The target is the energy transducer TonB from Niabella, or possibly one domain of it. Its binding site combines an exposed β-strand with neighbouring helices and loops.

Target sequence: MSKKTPLCTSIFLLMSLLYYTNLTAQVSKADTTIFKADSTIYEKVDQKAAYRGSWLNHVQRNLNMRIPVNNGAPYGRYTVVIGFVINTDGSLTDFSKLTDMGYGMEEETIRVIKKSGRWIPALLNEKAVRSYRKQSLTFLINRM

Starting minibinder, 64 residues: MEDLEKFFEEFLERLEKGEYLYVVGNPKYNIAVFTPSDDPEEREEAIRAFREFIRAVRERREEE

The two are predicted to dock like this:
Amino acid sequence: MSKKTPLCTSIFLLMSLLYYTNLTAQVSKADTTIFKADSTIYEKVDQKAAYRGSWLNHVQRNLNMRIPVNNGAPYGRYTVVIGFVINTDGSLTDFSKLTDMGYGMEEETIRVIKKSGRWIPALLNEKAVRSYRKQSLTFLINRM
Amino acid sequence: MEDLEKFFEEFLERLEKGEYLYVVGNPKYNIAVFTPSDDPEEREEAIRAFREFIRAVRERREEE
């Protein structure tokens, strides 16, 4: 992963910046480059990323709870954990199964998270940053 | 296989402590789903919904 920090731009861009930053209010250009090509993913932030509505209602409406039952999961308690990244534009990427409970539970949880759309990104030092989030569901399957 | 009533008591306690929210369940499918909570404002409604779920399970069992 290259350090594409403030210096990763082309030689043209670098030379341009040198000549014009002393002349112009660089501050305004910094505003237009709010999201530099920083690929860092933060776990500790000043303000956590947030879903834009009721997470409870979203999961209630979208979760197909029959999936593990239809796939033959034995009675038991299953805790599924999915990791993912919330990007600076609020999009969700880099989904990973942190558990392997099986019976389709991880896949369905990922599907439900993906269906939630754009989130409010995390803030660090008053700037939107990429942040890591874990989301989990606990399935209780028992003779009821 | 654990006692179902013991699960209900455990999860009610955790909901009341704000550790989990009840999301959805259906006794006909033998399943209930919970999620950890960062938002305590949904706690009271989730507890009410879980108590209704428990009642439905008990009523279904009485029909046997």

The binder's second strand pairs with the backbone of target Thr138, Leu140 and Asn142, while its first strand and two helices meet the surrounding surface. All structures and binding effects here come from computation, not measurement. Each variant mutates the baseline, the best binder so far.

## Variant 1

Problem: What do Val24Leu and Phe34Tyr, one on each strand, do?

Solution: The variant ranks far worse. Binder Val24 originally touches target Met65, and binder Phe34 lies against target Leu140. No reliable complex is predicted afterwards. The added bulk or hydroxyl may fit poorly, but neither mutation is isolated.

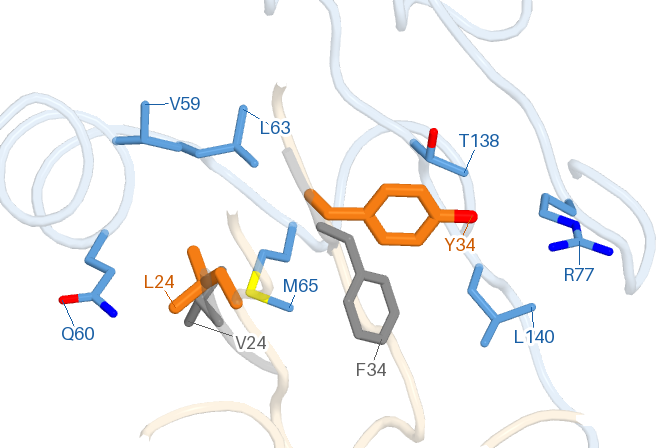
Val24Leu and Phe34Tyr near target Met65, Thr138 and Leu140, with old side chains gray, new ones orange and target residues blue. Only one of the repeated predictions is pictured each time, with dashes for its possible hydrogen bonds; a bond that most other predictions lack is treated as absent in the text.

## Variant 2

Problem: How does the first helix take Phe7His and Glu10Tyr?

Solution: The predicted effect is negative. Binder His7 keeps the old packing and adds a hydrogen bond to target Arg77, but binder Tyr10 merely rests against that arginine. Losing the glutamate's salt bridge may outweigh the new bond.

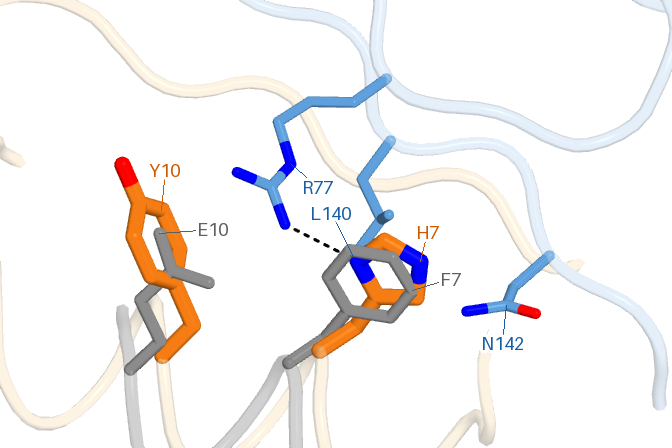
Phe7His and Glu10Tyr beside target Arg77 and Leu140.

## Variant 3

Problem: What follows from Phe7Leu in the first helix and Pro36Lys in the second strand?

Solution: This variant ranks better and becomes the baseline. Binder Leu7 leaves target Arg77 but stays on target Leu140, which binder Phe11 now reaches too. Binder Lys36 only grazes target Ser136, where proline packed. Leucine may let the helix settle, or removing proline may ease the strand.

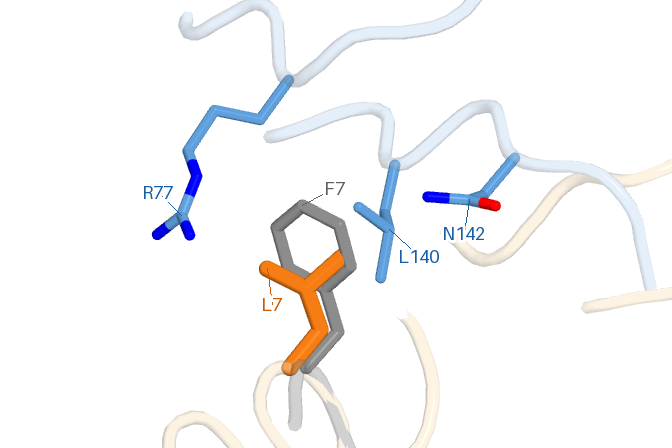
Phe7Leu with target Arg77, Leu140 and Asn142.

## Variant 4

Problem: How do the strand mutations Asn26Asp and Thr35Ile fare?

Solution: The ranking is about level, so the baseline stays. Binder position 26 still touches target Met65. Isoleucine trades a hydrogen bond to the target's Ser136 backbone for packing against its Leu56 and Leu137, while binder Val33 loses the latter contact. Gains and losses may cancel.

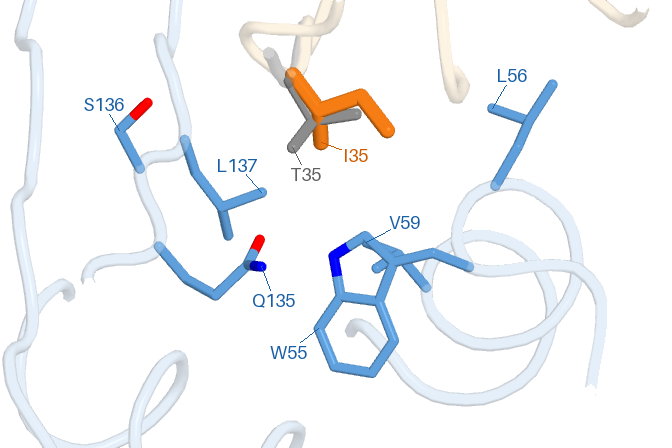
Thr35Ile among target Leu56, Ser136 and Leu137.

## Variant 5

Problem: What comes of Tyr22Phe, Pro27Val and Glu45Arg?

Solution: The predicted effect is roughly neutral, and none is kept. Binder strand position 22 remains peripheral, loop residue Val27 sits more firmly against target Met144, and binder Arg45 adds a hydrogen bond from the second helix to target Asn57. Extra contacts need not improve a design.

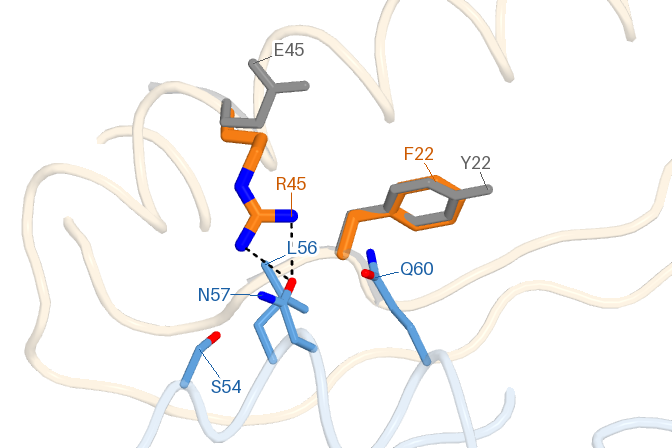
Glu45Arg and Tyr22Phe near target Leu56, Asn57 and Gln60.

## Variant 6

Problem: Where does a design with Ala32Met, Ser37Asp and Glu45Arg rank?

Solution: It ranks better, and all three mutations join the baseline. Binder Met32 keeps the strand's backbone bond to target Leu140, and its longer, flexible side chain reaches both that leucine and target Met144. Binder Arg45 again bonds to target Asn57, while the binder's loop residue Asp37 has no lasting contact. The new hydrophobic packing is a plausible cause, though it is not tested alone.

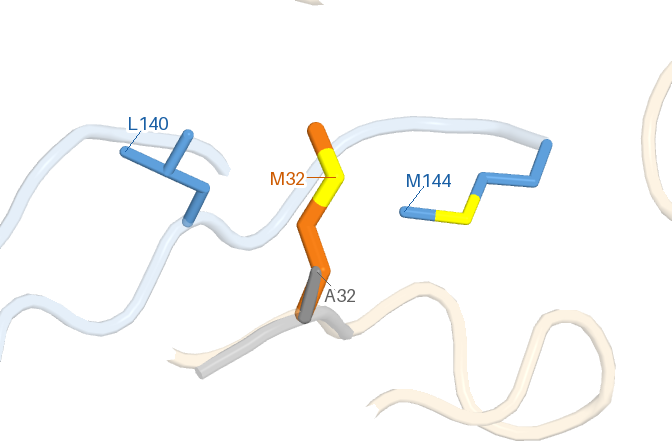
Ala32Met with target Leu140 and Met144.

## Variant 7

Problem: What happens with Val33Arg, Ala46Gly and Phe53Ile?

Solution: The predicted effect is strongly negative, with no dependable binding arrangement. Binder Val33 normally nestles against target Leu63, Leu137 and Phe139, a hydrophobic patch probably unsuited to arginine. The other mutations may loosen the second helix and its contact with target Met144.

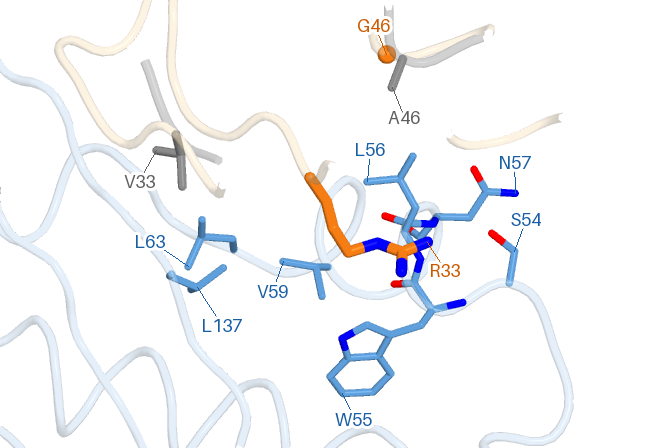
Val33Arg and Ala46Gly, overlaid on the earlier pose, near target Leu56, Leu63 and Leu137.

## Variant 8

Problem: How do Glu2Asp and Val57Pro affect the ranking?

Solution: The design ranks far worse. The shorter binder Asp2 loses a salt bridge to target Arg77 and a backbone hydrogen bond to target Asn142, and binder Met1 also lets go. Proline gives up valine's contact with target Met144 and may distort the second helix.

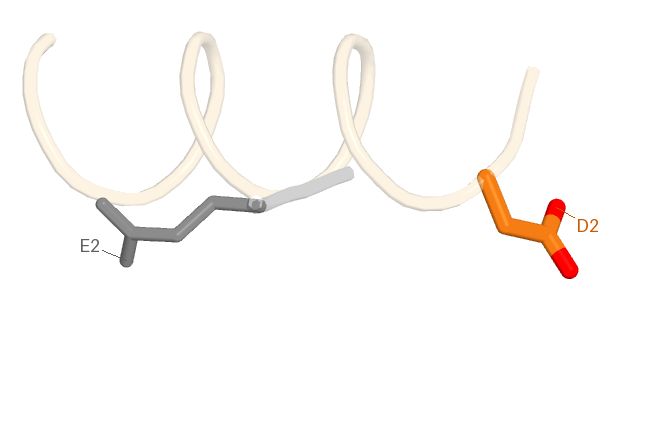
Glu2Asp, with the old binder overlaid on the new pose and no target residue close enough to draw.

## Variant 9

Problem: What is the effect of the helix mutations Phe11Gln and Arg45Glu?

Solution: It is predicted to be strongly negative. Binder Gln11 still touches target Leu140, but hydrogen-bonds to target Arg77 where the ring used to pack. Binder Glu45 loses the bond to target Asn57, and binder Met1 disengages. A polar amide may be a poor substitute for the broad ring.

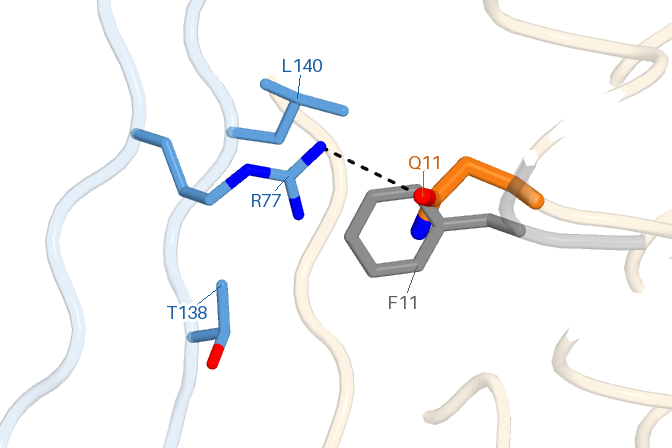
Phe11Gln beside target Arg77, Thr138 and Leu140.

## Variant 10

Problem: How do Glu2Asp, Tyr22Gly and Asn30Asp perform together?

Solution: They rank far worse. The binder's first two residues lose their contacts. Binder Asp30 keeps its backbone pairing with target Asn142 but loses hydrogen bonds to target Tyr75 and Met144. Binder Tyr22 hardly meets the target, so any harm from glycine probably comes through a less stable strand.

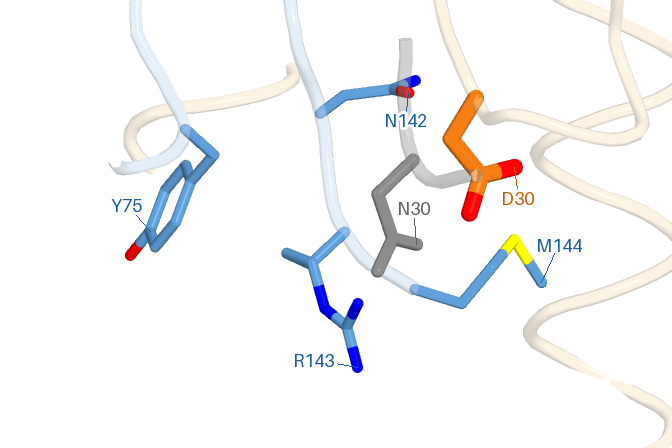
Asn30Asp with target Tyr75, Asn142 and Met144.

## Variant 11

Problem: What do Asn30Leu and Met32Leu do in the second strand?

Solution: A large negative effect is predicted. Backbone pairing survives, but binder Leu30 replaces asparagine's other hydrogen bonds with packing, and binder Leu32 no longer reaches target Met144. Branched leucines may fit this stretch poorly.

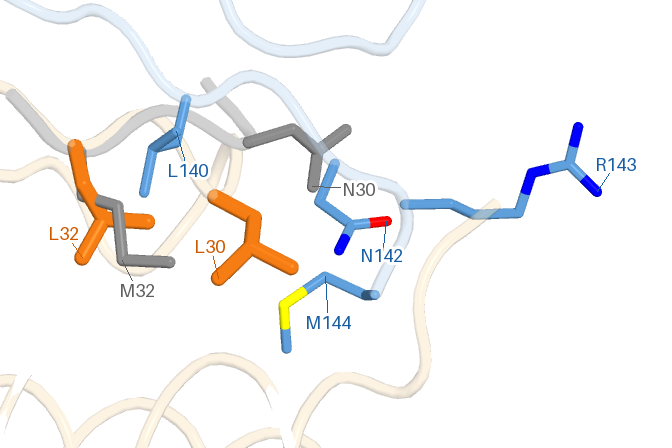
Asn30Leu and Met32Leu near target Leu140, Asn142 and Met144, with the old binder overlaid on the new pose.

## Variant 12

Problem: Where do Met32Phe, Glu42Asp and Arg61Trp leave the design?

Solution: It ranks far worse. Binder Phe32 touches target Leu140 but misses target Met144, perhaps because a rigid ring cannot follow methionine's path. In the binder's second helix, Asp42 loses a hydrogen bond to target Ser54, and Trp61 swaps one to the target's Met144 backbone for packing.

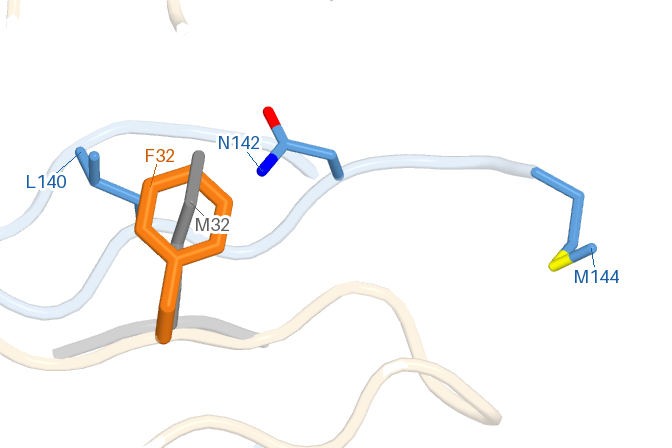
Met32Phe beside target Leu140, Asn142 and Met144.

## Variant 13

Problem: What results from Ile31Thr, Glu42Met and Arg60Val?

Solution: The predicted effect is sharply negative, and the binder cannot be placed reliably. Its Ile31 had packed against target Met65, Val69 and Ile141, which a smaller, polar threonine probably covers poorly. Methionine also removes the carboxylate that bonded to target Ser54, while binder Arg60 was only peripheral.

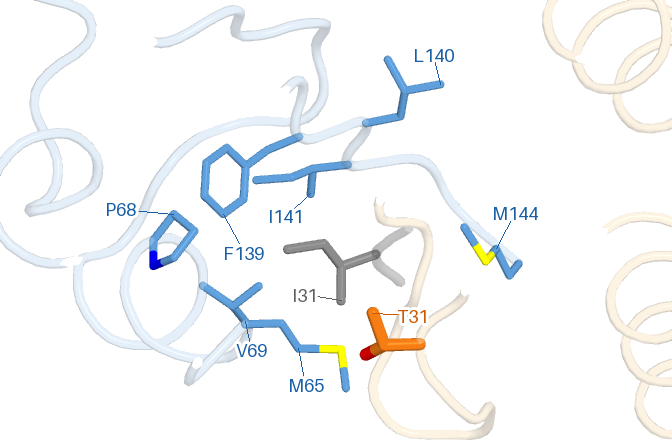
Ile31Thr, overlaid on the earlier pose, among target Met65, Val69 and Ile141.

## Variant 14

Problem: How does the binder respond to Leu7Lys, Val33Pro and Arg60Glu?

Solution: It ranks far worse and yields no trustworthy complex. Proline lacks a backbone NH and may deform the pairing strand where valine met target Leu63, Leu137 and Phe139. The two charge changes in the helices could also contribute.

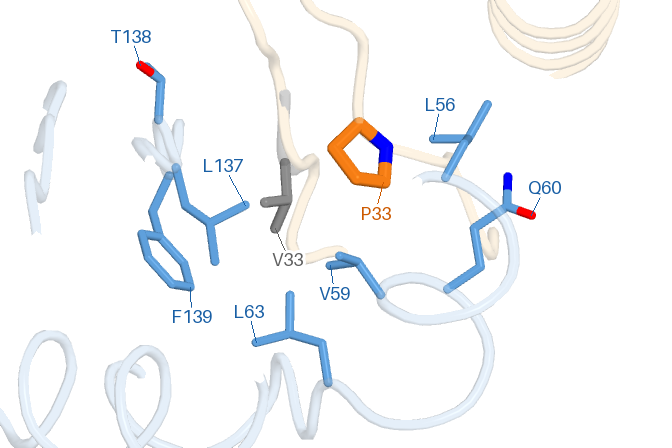
Val33Pro, overlaid on the earlier pose, near target Leu63, Leu137 and Phe139.

## Variant 15

Problem: What do Asn30Gly and Glu42Asp change?

Solution: The ranking barely moves, and the baseline stands. Binder Gly30 retains only the backbone pairing with target Asn142, while binder Asp42 here keeps its contacts with target Ser54 and Leu56. The asparagine side chain thus seems dispensable, so the earlier setbacks at binder position 30 may reflect the replacements themselves or their companion mutations.

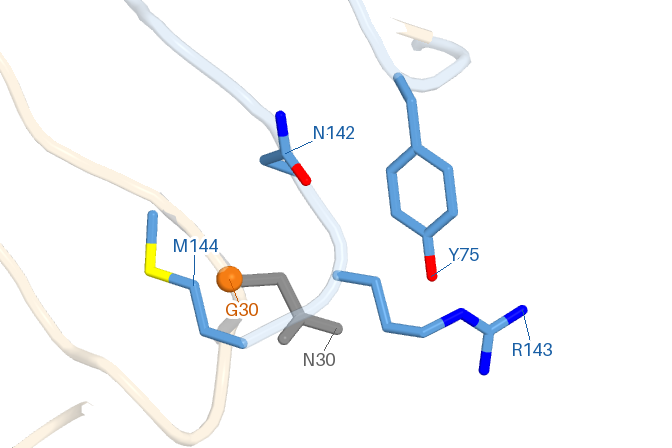
Asn30Gly with target Tyr75, Asn142 and Arg143.

## Variant 16

Problem: How do Arg14Tyr and Met32Gln compare with the baseline?

Solution: They rank far worse, leaving the binding mode uncertain. Tyrosine removes a positive charge near target Arg77, which might have relieved repulsion. Glutamine, however, is polar and may not suit methionine's place against target Leu140 and Met144. Either mutation could be responsible.

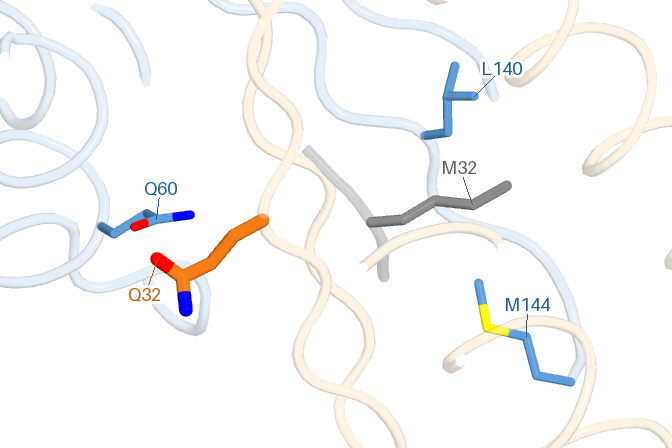
Met32Gln, overlaid on the earlier pose, near target Leu140 and Met144.

## Variant 17

Problem: What is predicted for Glu2Ala, Met32Trp and Phe34Met?

Solution: The effect is strongly negative, with no reliable placement. Alanine cannot form the salt bridge to target Arg77, and both strand side chains covering target Leu140 change at once. Tryptophan may be too bulky there.

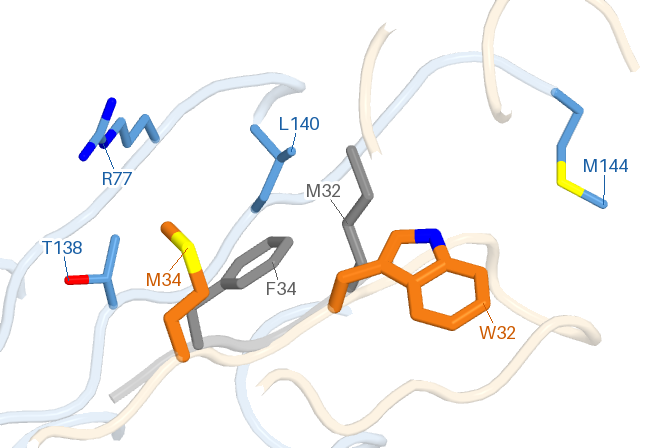
Met32Trp and Phe34Met with target Thr138, Leu140 and Met144.

## Variant 18

Problem: How do Phe11Arg, Phe34Tyr and Val57Ile turn out?

Solution: The variant ranks far worse, and no convincing complex emerges. Arginine brings a like charge to where binder Phe11 lay against target Arg77 and Leu140. Both variants carrying Phe34Tyr fare badly, which casts suspicion on the hydroxyl without isolating it.

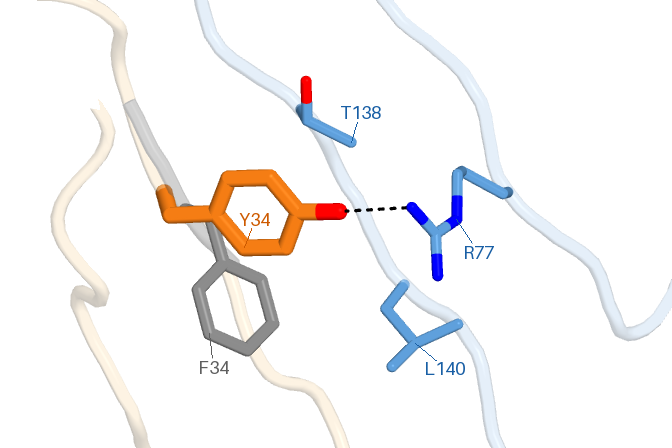
Phe34Tyr beside target Arg77, Thr138 and Leu140.

## Variant 19

Problem: What do Leu7Arg, Glu10Leu and Thr35Ile produce?

Solution: The predicted effect is large and negative. Binder Leu10 loses the salt bridge to target Arg77, binder Arg7 only brushes target Asn142 and Arg143, and binder Met1 detaches. Isoleucine again meets target Leu56 and Leu137, as in the neutral Variant 4, so the first-helix mutations seem the likelier cause.

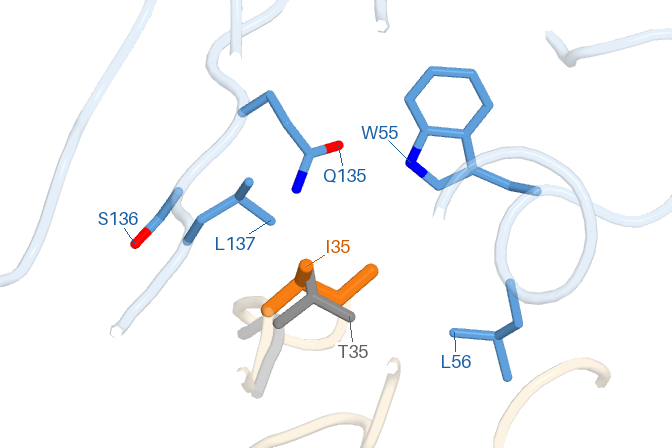
Thr35Ile near target Leu56, Gln135 and Leu137.

## What this target wants

The best design overall is Variant 6, which carries Phe7Leu, Ala32Met, Pro36Lys, Ser37Asp and Glu45Arg. It ranks better than the start, and its interface is predicted with confidence.

Final sequence: MEDLEKLFEEFLERLEKGEYLYVVGNPKYNIMVFTKDDDPEERERAIRAFREFIRAVRERREEE

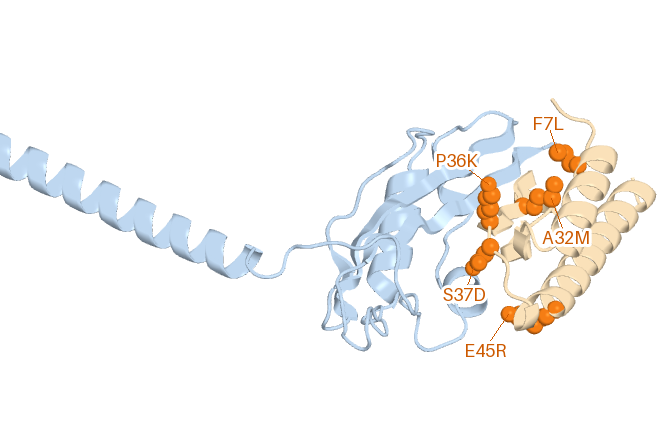
The final complex, with the target pale blue, the binder pale orange and side chains that differ from the start as orange spheres.

The predictions favor a regular strand whose positions 30, 32 and 34 pair with the backbone of target Asn142, Leu140 and Thr138. On one face, binder Ile31 and Val33 cover the hydrophobic patch between the target's strand and helices. On the other, flexible binder Met32 and aromatic Phe34 cover target Leu140, with methionine also reaching target Met144. Binder positions 30 and 35 appear to allow some variation.

Around the strand, the predictions favor leucine at binder position 7, phenylalanine at 11, and glutamates at 2 and 10 facing target Arg77. They disfavor polar or charged residues at the hydrophobic positions, rings or branching at binder position 32, tyrosine at 34, and proline in the middle of the pairing strand or within the second helix. Because every variant combines mutations, these preferences remain inferences.